A flat, greasy protein surface is easy to wet and hard to grip. The patch considered here is built largely of leucine, with a methionine, a proline and some exposed backbone around it and a few acidic groups at its edge. A binder must cover the greasy part with side chains of matching shape, and must not bury a charge or a polar group there without a partner. The target is a Trm112 family protein from a Verrucomicrobiota bacterium, and the sequence may be one domain of it. The binder is a nanobody, a single antibody domain that makes contact mainly through three variable loops, CDR1, CDR2 and CDR3. Every structure and every verdict on binding below was computed; nothing was measured.

Target sequence: MEETLLELLCAPLSHAALRMASSTELRQINSRIQQRLIRNRDGSILDIELDGSLLCESEKTCYPIRDGLPVLVPGEAFDWPLTS

Starting binder sequence: DVQLVESGGGLVQPGGSLRLSCAASGDISGILVMGWYRQAPGKQRELVATIMGYGQTGYADSVKGRFTISRDNAKNTVYLQMNSLRPEDTAVYYCNALAIRSRYDLEPYWGQGTLVTVSS

A model of the two together, with the target as the first chain:
Amino acid sequence: MEETLLELLCAPLSHAALRMASSTELRQINSRIQQRLIRNRDGSILDIELDGSLLCESEKTCYPIRDGLPVLVPGEAFDWPLTS
Amino acid sequence: DVQLVESGGGLVQPGGSLRLSCAASGDISGILVMGWYRQAPGKQRELVATIMGYGQTGYADSVKGRFTISRDNAKNTVYLQMNSLRPEDTAVYYCNALAIRSRYDLEPYWGQGTLVTVSS
């Protein structure tokens, strides 16, 4: 039900579909944030854990949710999953 | 707890316009997204339009170009401007909000609905 409202929302540049990151995915993301391993597209290293994240599977990116607010801004996106 | 109150429904001729309002009150912190669903008699409820806190919007294909969702943050109110109405738009329109209360705790809230009838 909650996922249905999100179906009409899309990534800001690609317009690809978004979904909520799962609890497992969020724990993995926040673990990497604590390790300073996540850099957003603006070049900033994330250092504060997220309340949630919107994942774009086709882009392999996430957009943060901070303080209950979804940040669908291209520069705030970060790669997920991480690859070397 | 969040209360959603819809208004603005009514009877309109084909080609006409209506503006629906959904006022949110109560514990409105953490509302991630609001939107409108509709349910016509004998049909499944369908998503019509959504709006996020930063203003990103989305529309069902059946209403693109005719409906516009917007919000007034000072009033905590979301609007659905419906133009070029057709008989197939006849439905009860429901306001819906999703609030994030803790990590992975999305809580949905619903209004009681407002009837829109498009009839010649």

Residues are numbered sequentially along each chain. On the target, Leu5, Leu6, Leu8 and Leu9 form the center of the patch, with Met20, Ser23 and Leu26 to one side and Leu54 and the loop from Gly68 to Leu72 to the other. The starting binder had no predicted placement on the target that could be trusted, so its contacts cannot be described.

The first design carried Val33Ile + Arg103Lys, one substitution in CDR1 and one in CDR3. What the old residues touched was unknown. Given these two changes, the binder was expected to bind the target better, and both were carried forward in the new parent. In the model, Ile33 lay against the target's Leu5 and Leu9, while Lys103 rested on Leu26 and Asp51. Isoleucine offers more greasy surface than valine, which probably suits the leucines, but the two effects cannot be separated.

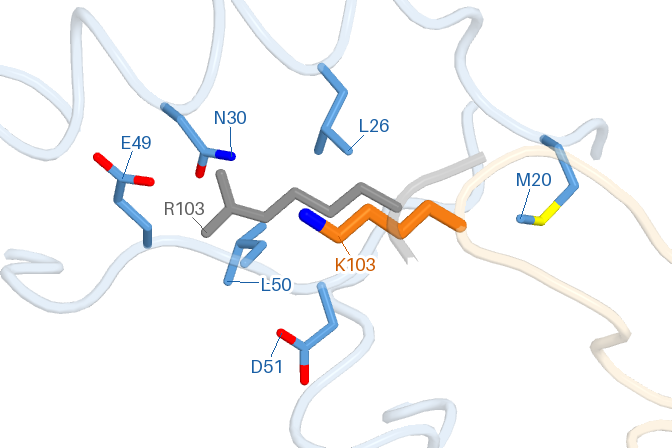
Close-up of Arg103Lys, with the old side chain in gray, the new one in orange, and the target's Met20, Leu26 and Asp51 among the residues in blue. The close-ups each come from a single predicted structure, whose polar contacts are dashed; the text goes by what most predictions agree on, which may be fewer bonds.

The next design combined Met52Val + Tyr54Ile in CDR2 with Ala97Met in CDR3. In the parent, Met52 brushed the target's Leu8, Leu9 and Cys10. Tyr54 hydrogen-bonded to the backbone of Cys10 and Ala11 and lay against Ala11, Pro12 and Leu72. Ala97 grazed Leu5. The sequence containing all three was predicted to bind the target more tightly, and it became the parent. Val52 now lightly touched Leu72, Ile54 sat on Leu69, and Met97 still grazed Leu5. Elsewhere, the backbone of Ile31 gained a hydrogen bond to the backbone of Gly68, Leu32 reached Leu54, and Leu47 met Glu3. In exchange, Gln56 lost its hydrogen bond and packing with His15, and Ile100 left Pro70. Greasy contact may have repaid the lost polar bonds, though no single substitution can take the credit.

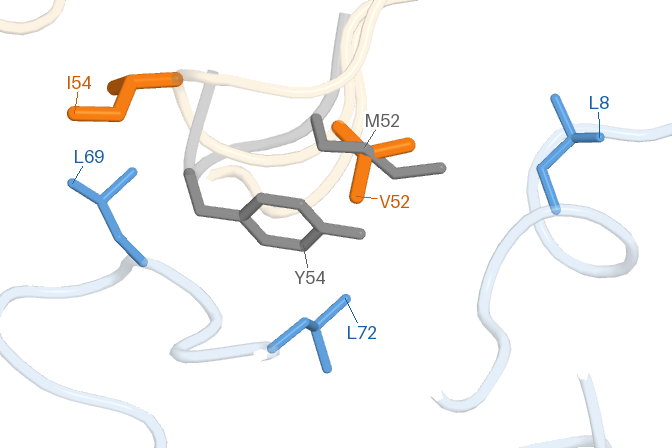
Close-up of Tyr54Ile and Met52Val, with the old binder laid onto the new pose and the target's Leu8, Leu69 and Leu72 shown.

Asn96Tyr came next, alone, in CDR3. Asn96 lay against the target's Leu5. The substitution was predicted to weaken affinity for the target, and by a large margin, so the parent stood. No trustworthy placement remained from which to read new contacts. Tyrosine is much bulkier than asparagine, and there may have been no room for it beside Leu5.

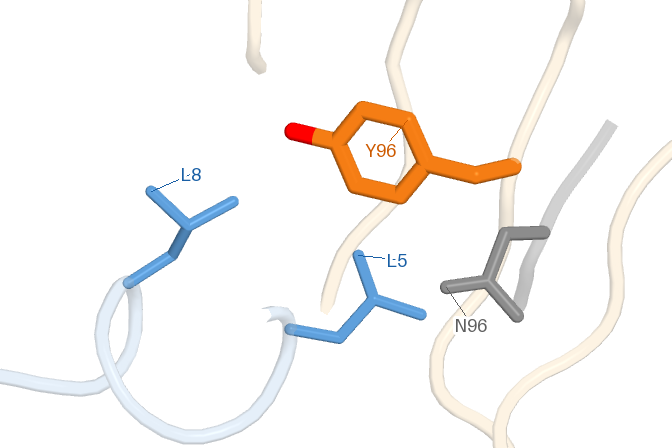
Close-up of Asn96Tyr, with the target's Leu5 and Leu8 shown.

Two CDR3 residues changed together in Leu98Val + Lys103His. Leu98 packed against the target's Leu5 and Leu6, while Lys103 only skimmed Met20 and Asp51. Set against the parent, the variant was predicted to be a far weaker binder of the target, and it was dropped. Its placement could not be trusted, so neither new residue can be assigned a contact. Valine is shorter than leucine and probably covers less of the greasy surface, but the histidine may have contributed too.

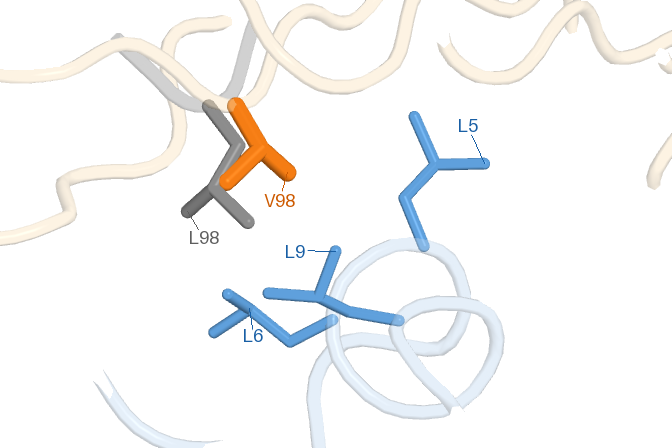
Close-up of Leu98Val, with the target's Leu5, Leu6 and Leu9 shown.

Another design joined Gly53Glu in CDR2 to Met97Tyr + Lys103Leu in CDR3. All three old residues made only light contact: Gly53 with the target's Pro70, Met97 with Leu5, and Lys103 with Met20 and Asp51. This one was flagged as probably much looser than the parent, which was kept. Again no reliable placement survived. Glutamate brings a negative charge to a spot beside a greasy proline, a plausible cost, but the three changes cannot be told apart.

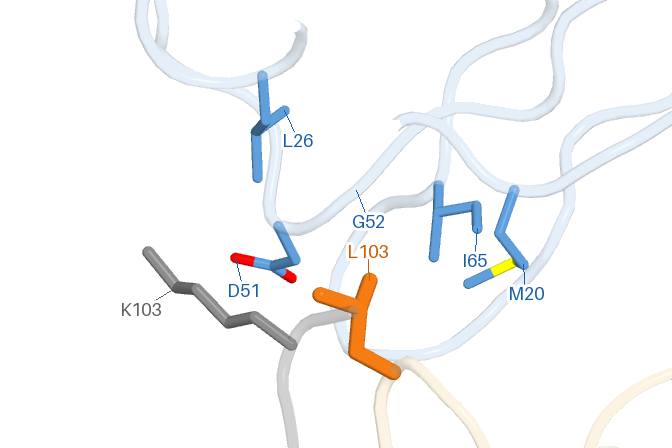
Close-up of Lys103Leu, with the target's Met20, Leu26, Asp51, Gly52 and Ile65 shown.

Ser29Gln + Ile31Leu altered CDR1. Ser29 skimmed the target's Gly68, and the backbone of Ile31 hydrogen-bonded to the backbone of that same glycine. With these two substitutions the binder was expected to bind the target much worse, and the parent was retained. Yet Gln29 still skimmed Gly68, and Leu31 kept the backbone bond. Lys103 even gained packing on Leu26, while Leu32 lost Leu54. These modest shifts do not account for so large a predicted fall.

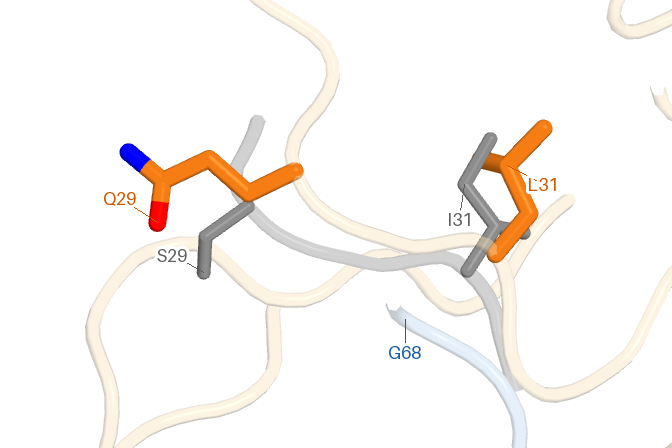
Close-up of Ile31Leu and Ser29Gln, with the target's Gly68 shown.

The following design paired Ile33Tyr in CDR1 with Asn96Val in CDR3. Ile33 was nestled among the target's Leu5, Leu8 and Leu9, and Asn96 also lay on Leu5. The sequence containing both was predicted to bind the target far more loosely and was set aside. It gave no dependable placement. Tyrosine is larger than isoleucine and carries a polar hydroxyl, which may fit poorly among leucines, but the change at position 96 clouds the inference.

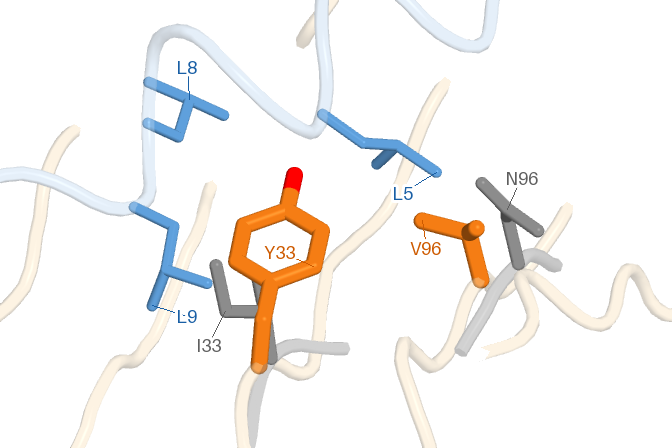
Close-up of Ile33Tyr and Asn96Val, with the target's Leu5, Leu8 and Leu9 shown.

Met97Arg + Tyr104Phe again fell in CDR3. Met97 lightly touched the target's Leu5, and Tyr104 packed against Ser23 and Leu26. Together they were predicted to weaken affinity for the target severely, leaving the parent in place. The new contacts could not be read with any confidence. Arginine puts a positive charge near a leucine, whereas phenylalanine merely removes a hydroxyl; the charge is the likelier culprit, but this design cannot prove it.

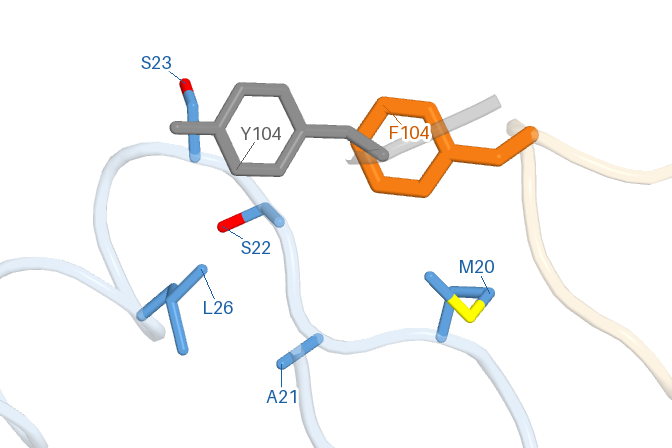
Close-up of Tyr104Phe, with the variant laid onto the earlier design's pose and the target's Met20, Ser23 and Leu26 among the residues shown.

Leu106Glu was a single substitution near the end of CDR3. Leu106 packed against the target's Met20. Compared with the parent, the variant was predicted to be a much weaker binder of the target, and it was not kept. No credible placement remained. Here nothing else had changed, so the loss belongs to this substitution: a charged carboxylate probably pays heavily for taking a greasy residue's place beside methionine.

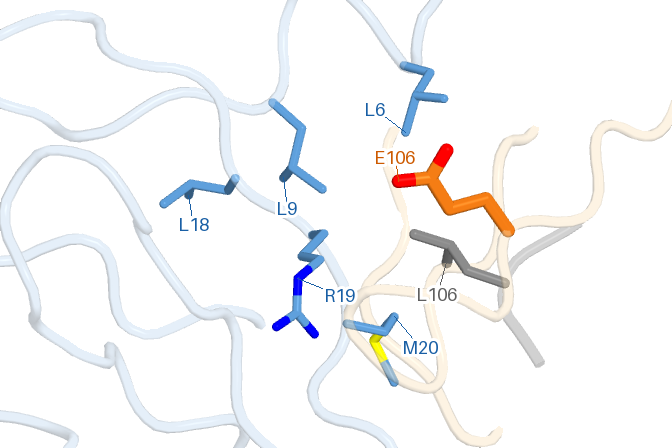
Close-up of Leu106Glu, with the variant laid onto the earlier design's pose and the target's Leu6, Leu9 and Met20 among the residues shown.

Leu98Arg tested position 98 on its own. The leucine there lay across the target's Leu5 and Leu6. The variant was judged probably far looser than the parent, which remained. The arginine had no contact that could be trusted. Its positive charge most likely sits badly against a surface of leucines.

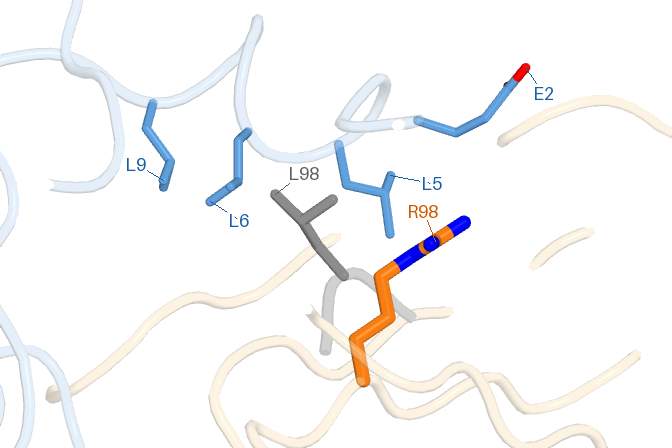
Close-up of Leu98Arg, with the target's Glu2, Leu5, Leu6 and Leu9 shown.

Gly55Asp changed a CDR2 residue that had no steady contact with the target. Given this substitution, the binder was expected to bind the target better, and it was carried forward into a new parent. Asp55 made no steady contact either, and Ile100 lost its packing on Ile65. The contacts therefore offer no explanation for the predicted gain.

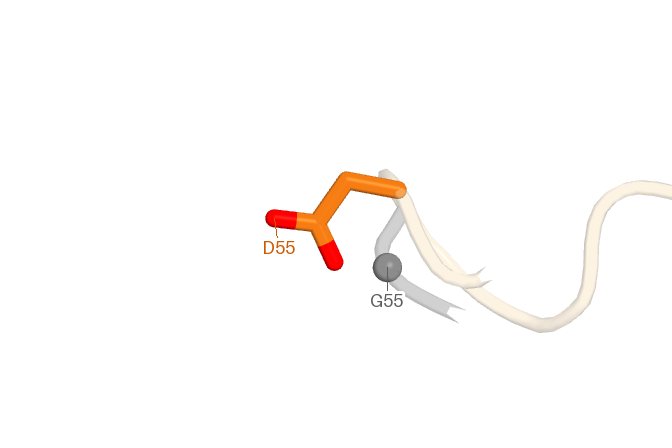
Close-up of Gly55Asp, where no target residue is close enough to be drawn.

Val52Met + Ile54Glu in CDR2 were then combined with Leu98Tyr in CDR3. Val52 brushed the target's Leu8 and Leu72, Ile54 sat on Leu69, and Leu98 now covered Leu5, Leu6 and Leu9. The sequence containing all three was predicted to bind the target far more loosely, so the parent held. The binder shifted on the surface. Met52 gained packing on Leu6, Leu9, Leu54, Pro70 and Leu72, but Glu54 had no steady contact and Tyr98 moved to Met1 and Leu5. Leu32 turned to Met20, giving up Leu9 and Leu54, while Ile33 met Leu6 and Leu47 met Leu5. The backbone bond from Ile31 to Gly68 was lost. The charge at position 54 may have helped to dislodge the binder, though the other changes could have done so as well.

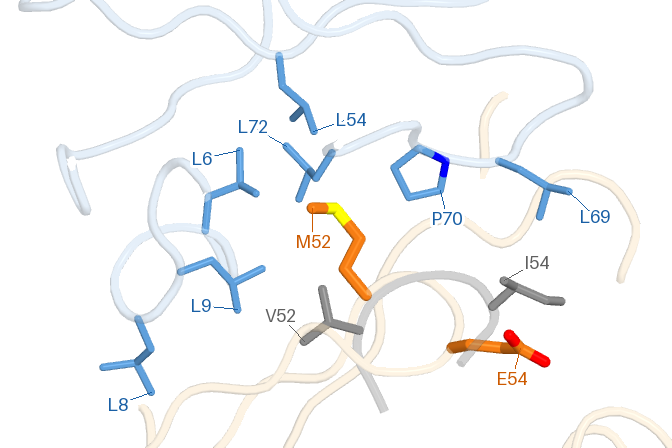
Close-up of Val52Met and Ile54Glu, with the target's Leu8, Leu69, Pro70 and Leu72 among the residues shown.

Thr50Lys was a lone CDR2 substitution. Thr50 packed against the target's Leu8. The change was predicted to weaken affinity for the target, plainly but not drastically, and the parent was kept. Lys50 still lay on Leu8, and the side chain of Tyr37 gained a hydrogen bond to the backbone of Leu5. Even so, a positive charge held close to leucine probably carries a cost that these contacts do not repay.

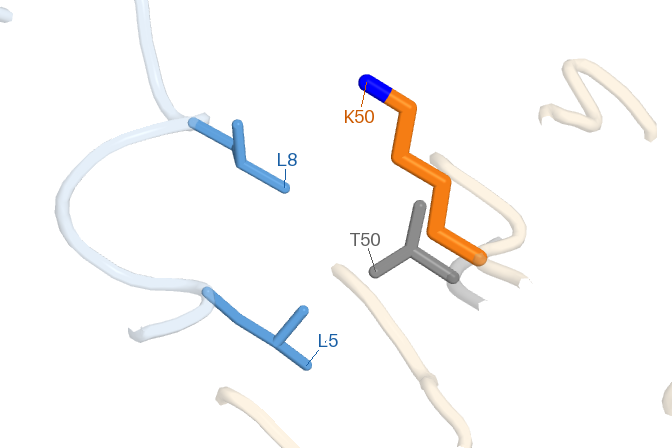
Close-up of Thr50Lys, with the target's Leu5 and Leu8 shown.

Ser29Arg in CDR1 was joined with Leu98Asp in CDR3. Ser29 only skimmed the target's Gly68, while Leu98 covered Leu5, Leu6 and Leu9. Beside the parent, the variant was predicted to be a far weaker binder of the target, and it went no further. No placement could be relied on. Aspartate is short and negatively charged, a poor match for leucines, although the arginine may share the blame.

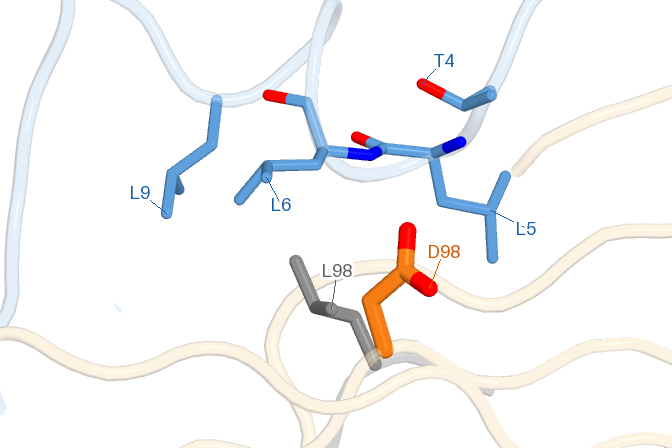
Close-up of Leu98Asp, with the variant laid onto the earlier design's pose and the target's Thr4, Leu5, Leu6 and Leu9 shown.

Leu106Ile was a gentler change in CDR3, one greasy residue for another of equal size. Leu106 rested on the target's Met20. The variant was rated probably looser than the parent, a plain loss, and the parent stayed. Ile106 still packed on Met20 and Tyr104 gained Ser22, but Leu32 lost Leu54. The different branching of isoleucine may fit less well, though the contacts give only a partial account.

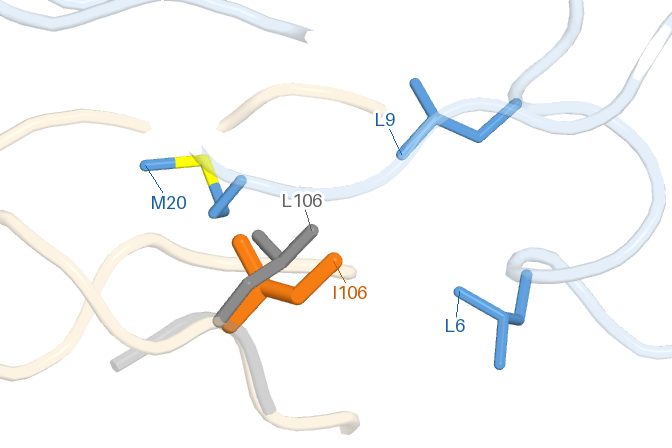
Close-up of Leu106Ile, with the target's Leu6, Leu9 and Met20 shown.

Ile33Met in CDR1 was combined with Val52Met + Thr57Glu in CDR2. Ile33 packed against the target's Leu5, Leu8 and Leu9, Val52 brushed Leu8 and Leu72, and Thr57 had no steady contact. With these three substitutions, the binder was expected to bind the target much worse, and the parent was retained. Met33 kept Leu5 and Leu8 but lost Leu9. Met52 packed on Leu9 and Leu72, and Glu57 touched nothing steadily. Leu32 also lost Leu9, and Thr50 lost Leu8. The weaker hold on the central leucines may explain part of the fall, without showing which substitution caused it.

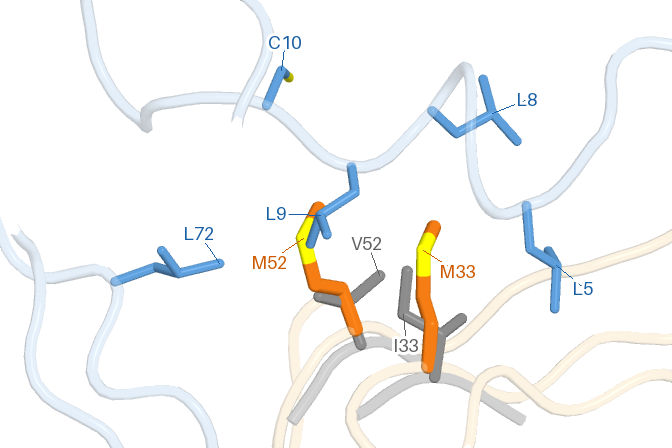
Close-up of Ile33Met and Val52Met, with the target's Leu5, Leu8, Leu9, Cys10 and Leu72 shown.

Leu32Pro in CDR1 was paired with Tyr104Arg in CDR3. Leu32 packed against the target's Leu9, Leu54 and Pro70, and Tyr104 against Ser23. The sequence containing both was predicted to bind the target far more loosely, and the parent was unchanged. It had no reliable placement. Proline is smaller than leucine and stiffens the backbone, either of which could spoil the fit, but the added arginine prevents a firm assignment.

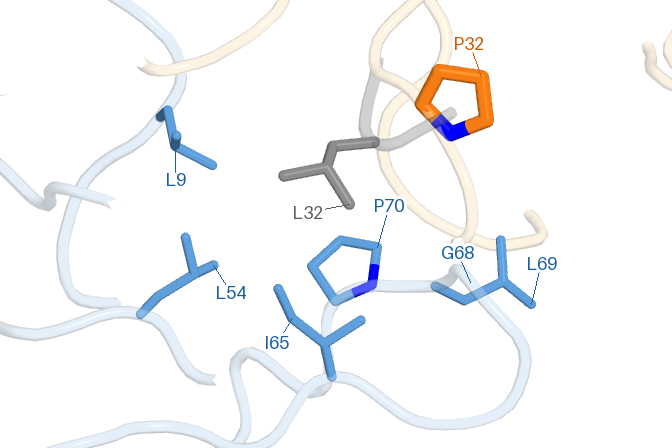
Close-up of Leu32Pro, with the variant laid onto the earlier design's pose and the target's Leu9, Leu54 and Pro70 among the residues shown.

The best design overall was therefore the parent that emerged from Gly55Asp. It also carries Val33Ile, Arg103Lys, Met52Val, Tyr54Ile and Ala97Met, and it is predicted to bind far better than the starting binder, through an interface modelled with moderate confidence.

Final binder sequence: DVQLVESGGGLVQPGGSLRLSCAASGDISGILIMGWYRQAPGKQRELVATIVGIDQTGYADSVKGRFTISRDNAKNTVYLQMNSLRPEDTAVYYCNMLAIRSKYDLEPYWGQGTLVTVSS

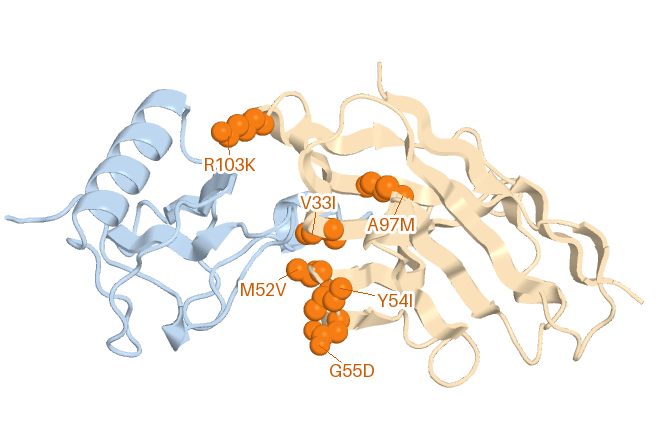
The whole final complex, with the target in pale blue, the binder in pale orange, and the side chains that differ from the start as orange spheres.

What the predictions favor for this target is a greasy core of well-fitted side chains. Leucine at binder position 98, over the target's Leu5, Leu6 and Leu9, is the clearest case: valine, arginine, tyrosine and aspartate all accompanied large predicted losses, and arginine did so alone. Leucine at 106, against Met20, is also favored, since glutamate was far worse and even isoleucine was worse. Position 96, beside Leu5, favors asparagine over bulky tyrosine.

Isoleucine at 33 and leucine at 32 appear to suit the central leucines, and isoleucine at 54 suits Leu69, but their replacements were tried only in company, so those lessons are less certain. The same holds for tyrosine at 104, near Ser23. Threonine at 50 is preferred to lysine. At the edges, the model has Arg45 forming a salt bridge with the target's Glu2, Tyr37 hydrogen-bonding to the backbone of Glu3, and the backbone of Ile31 bonding to that of Gly68; the first two positions were never varied. The benefit of aspartate at 55 remains unexplained.

Above all, the predictions advise against placing charge on the leucine and methionine surface, and against assuming that a similar or larger greasy side chain will fit as well. Keeping a contact was not always enough to keep the predicted affinity.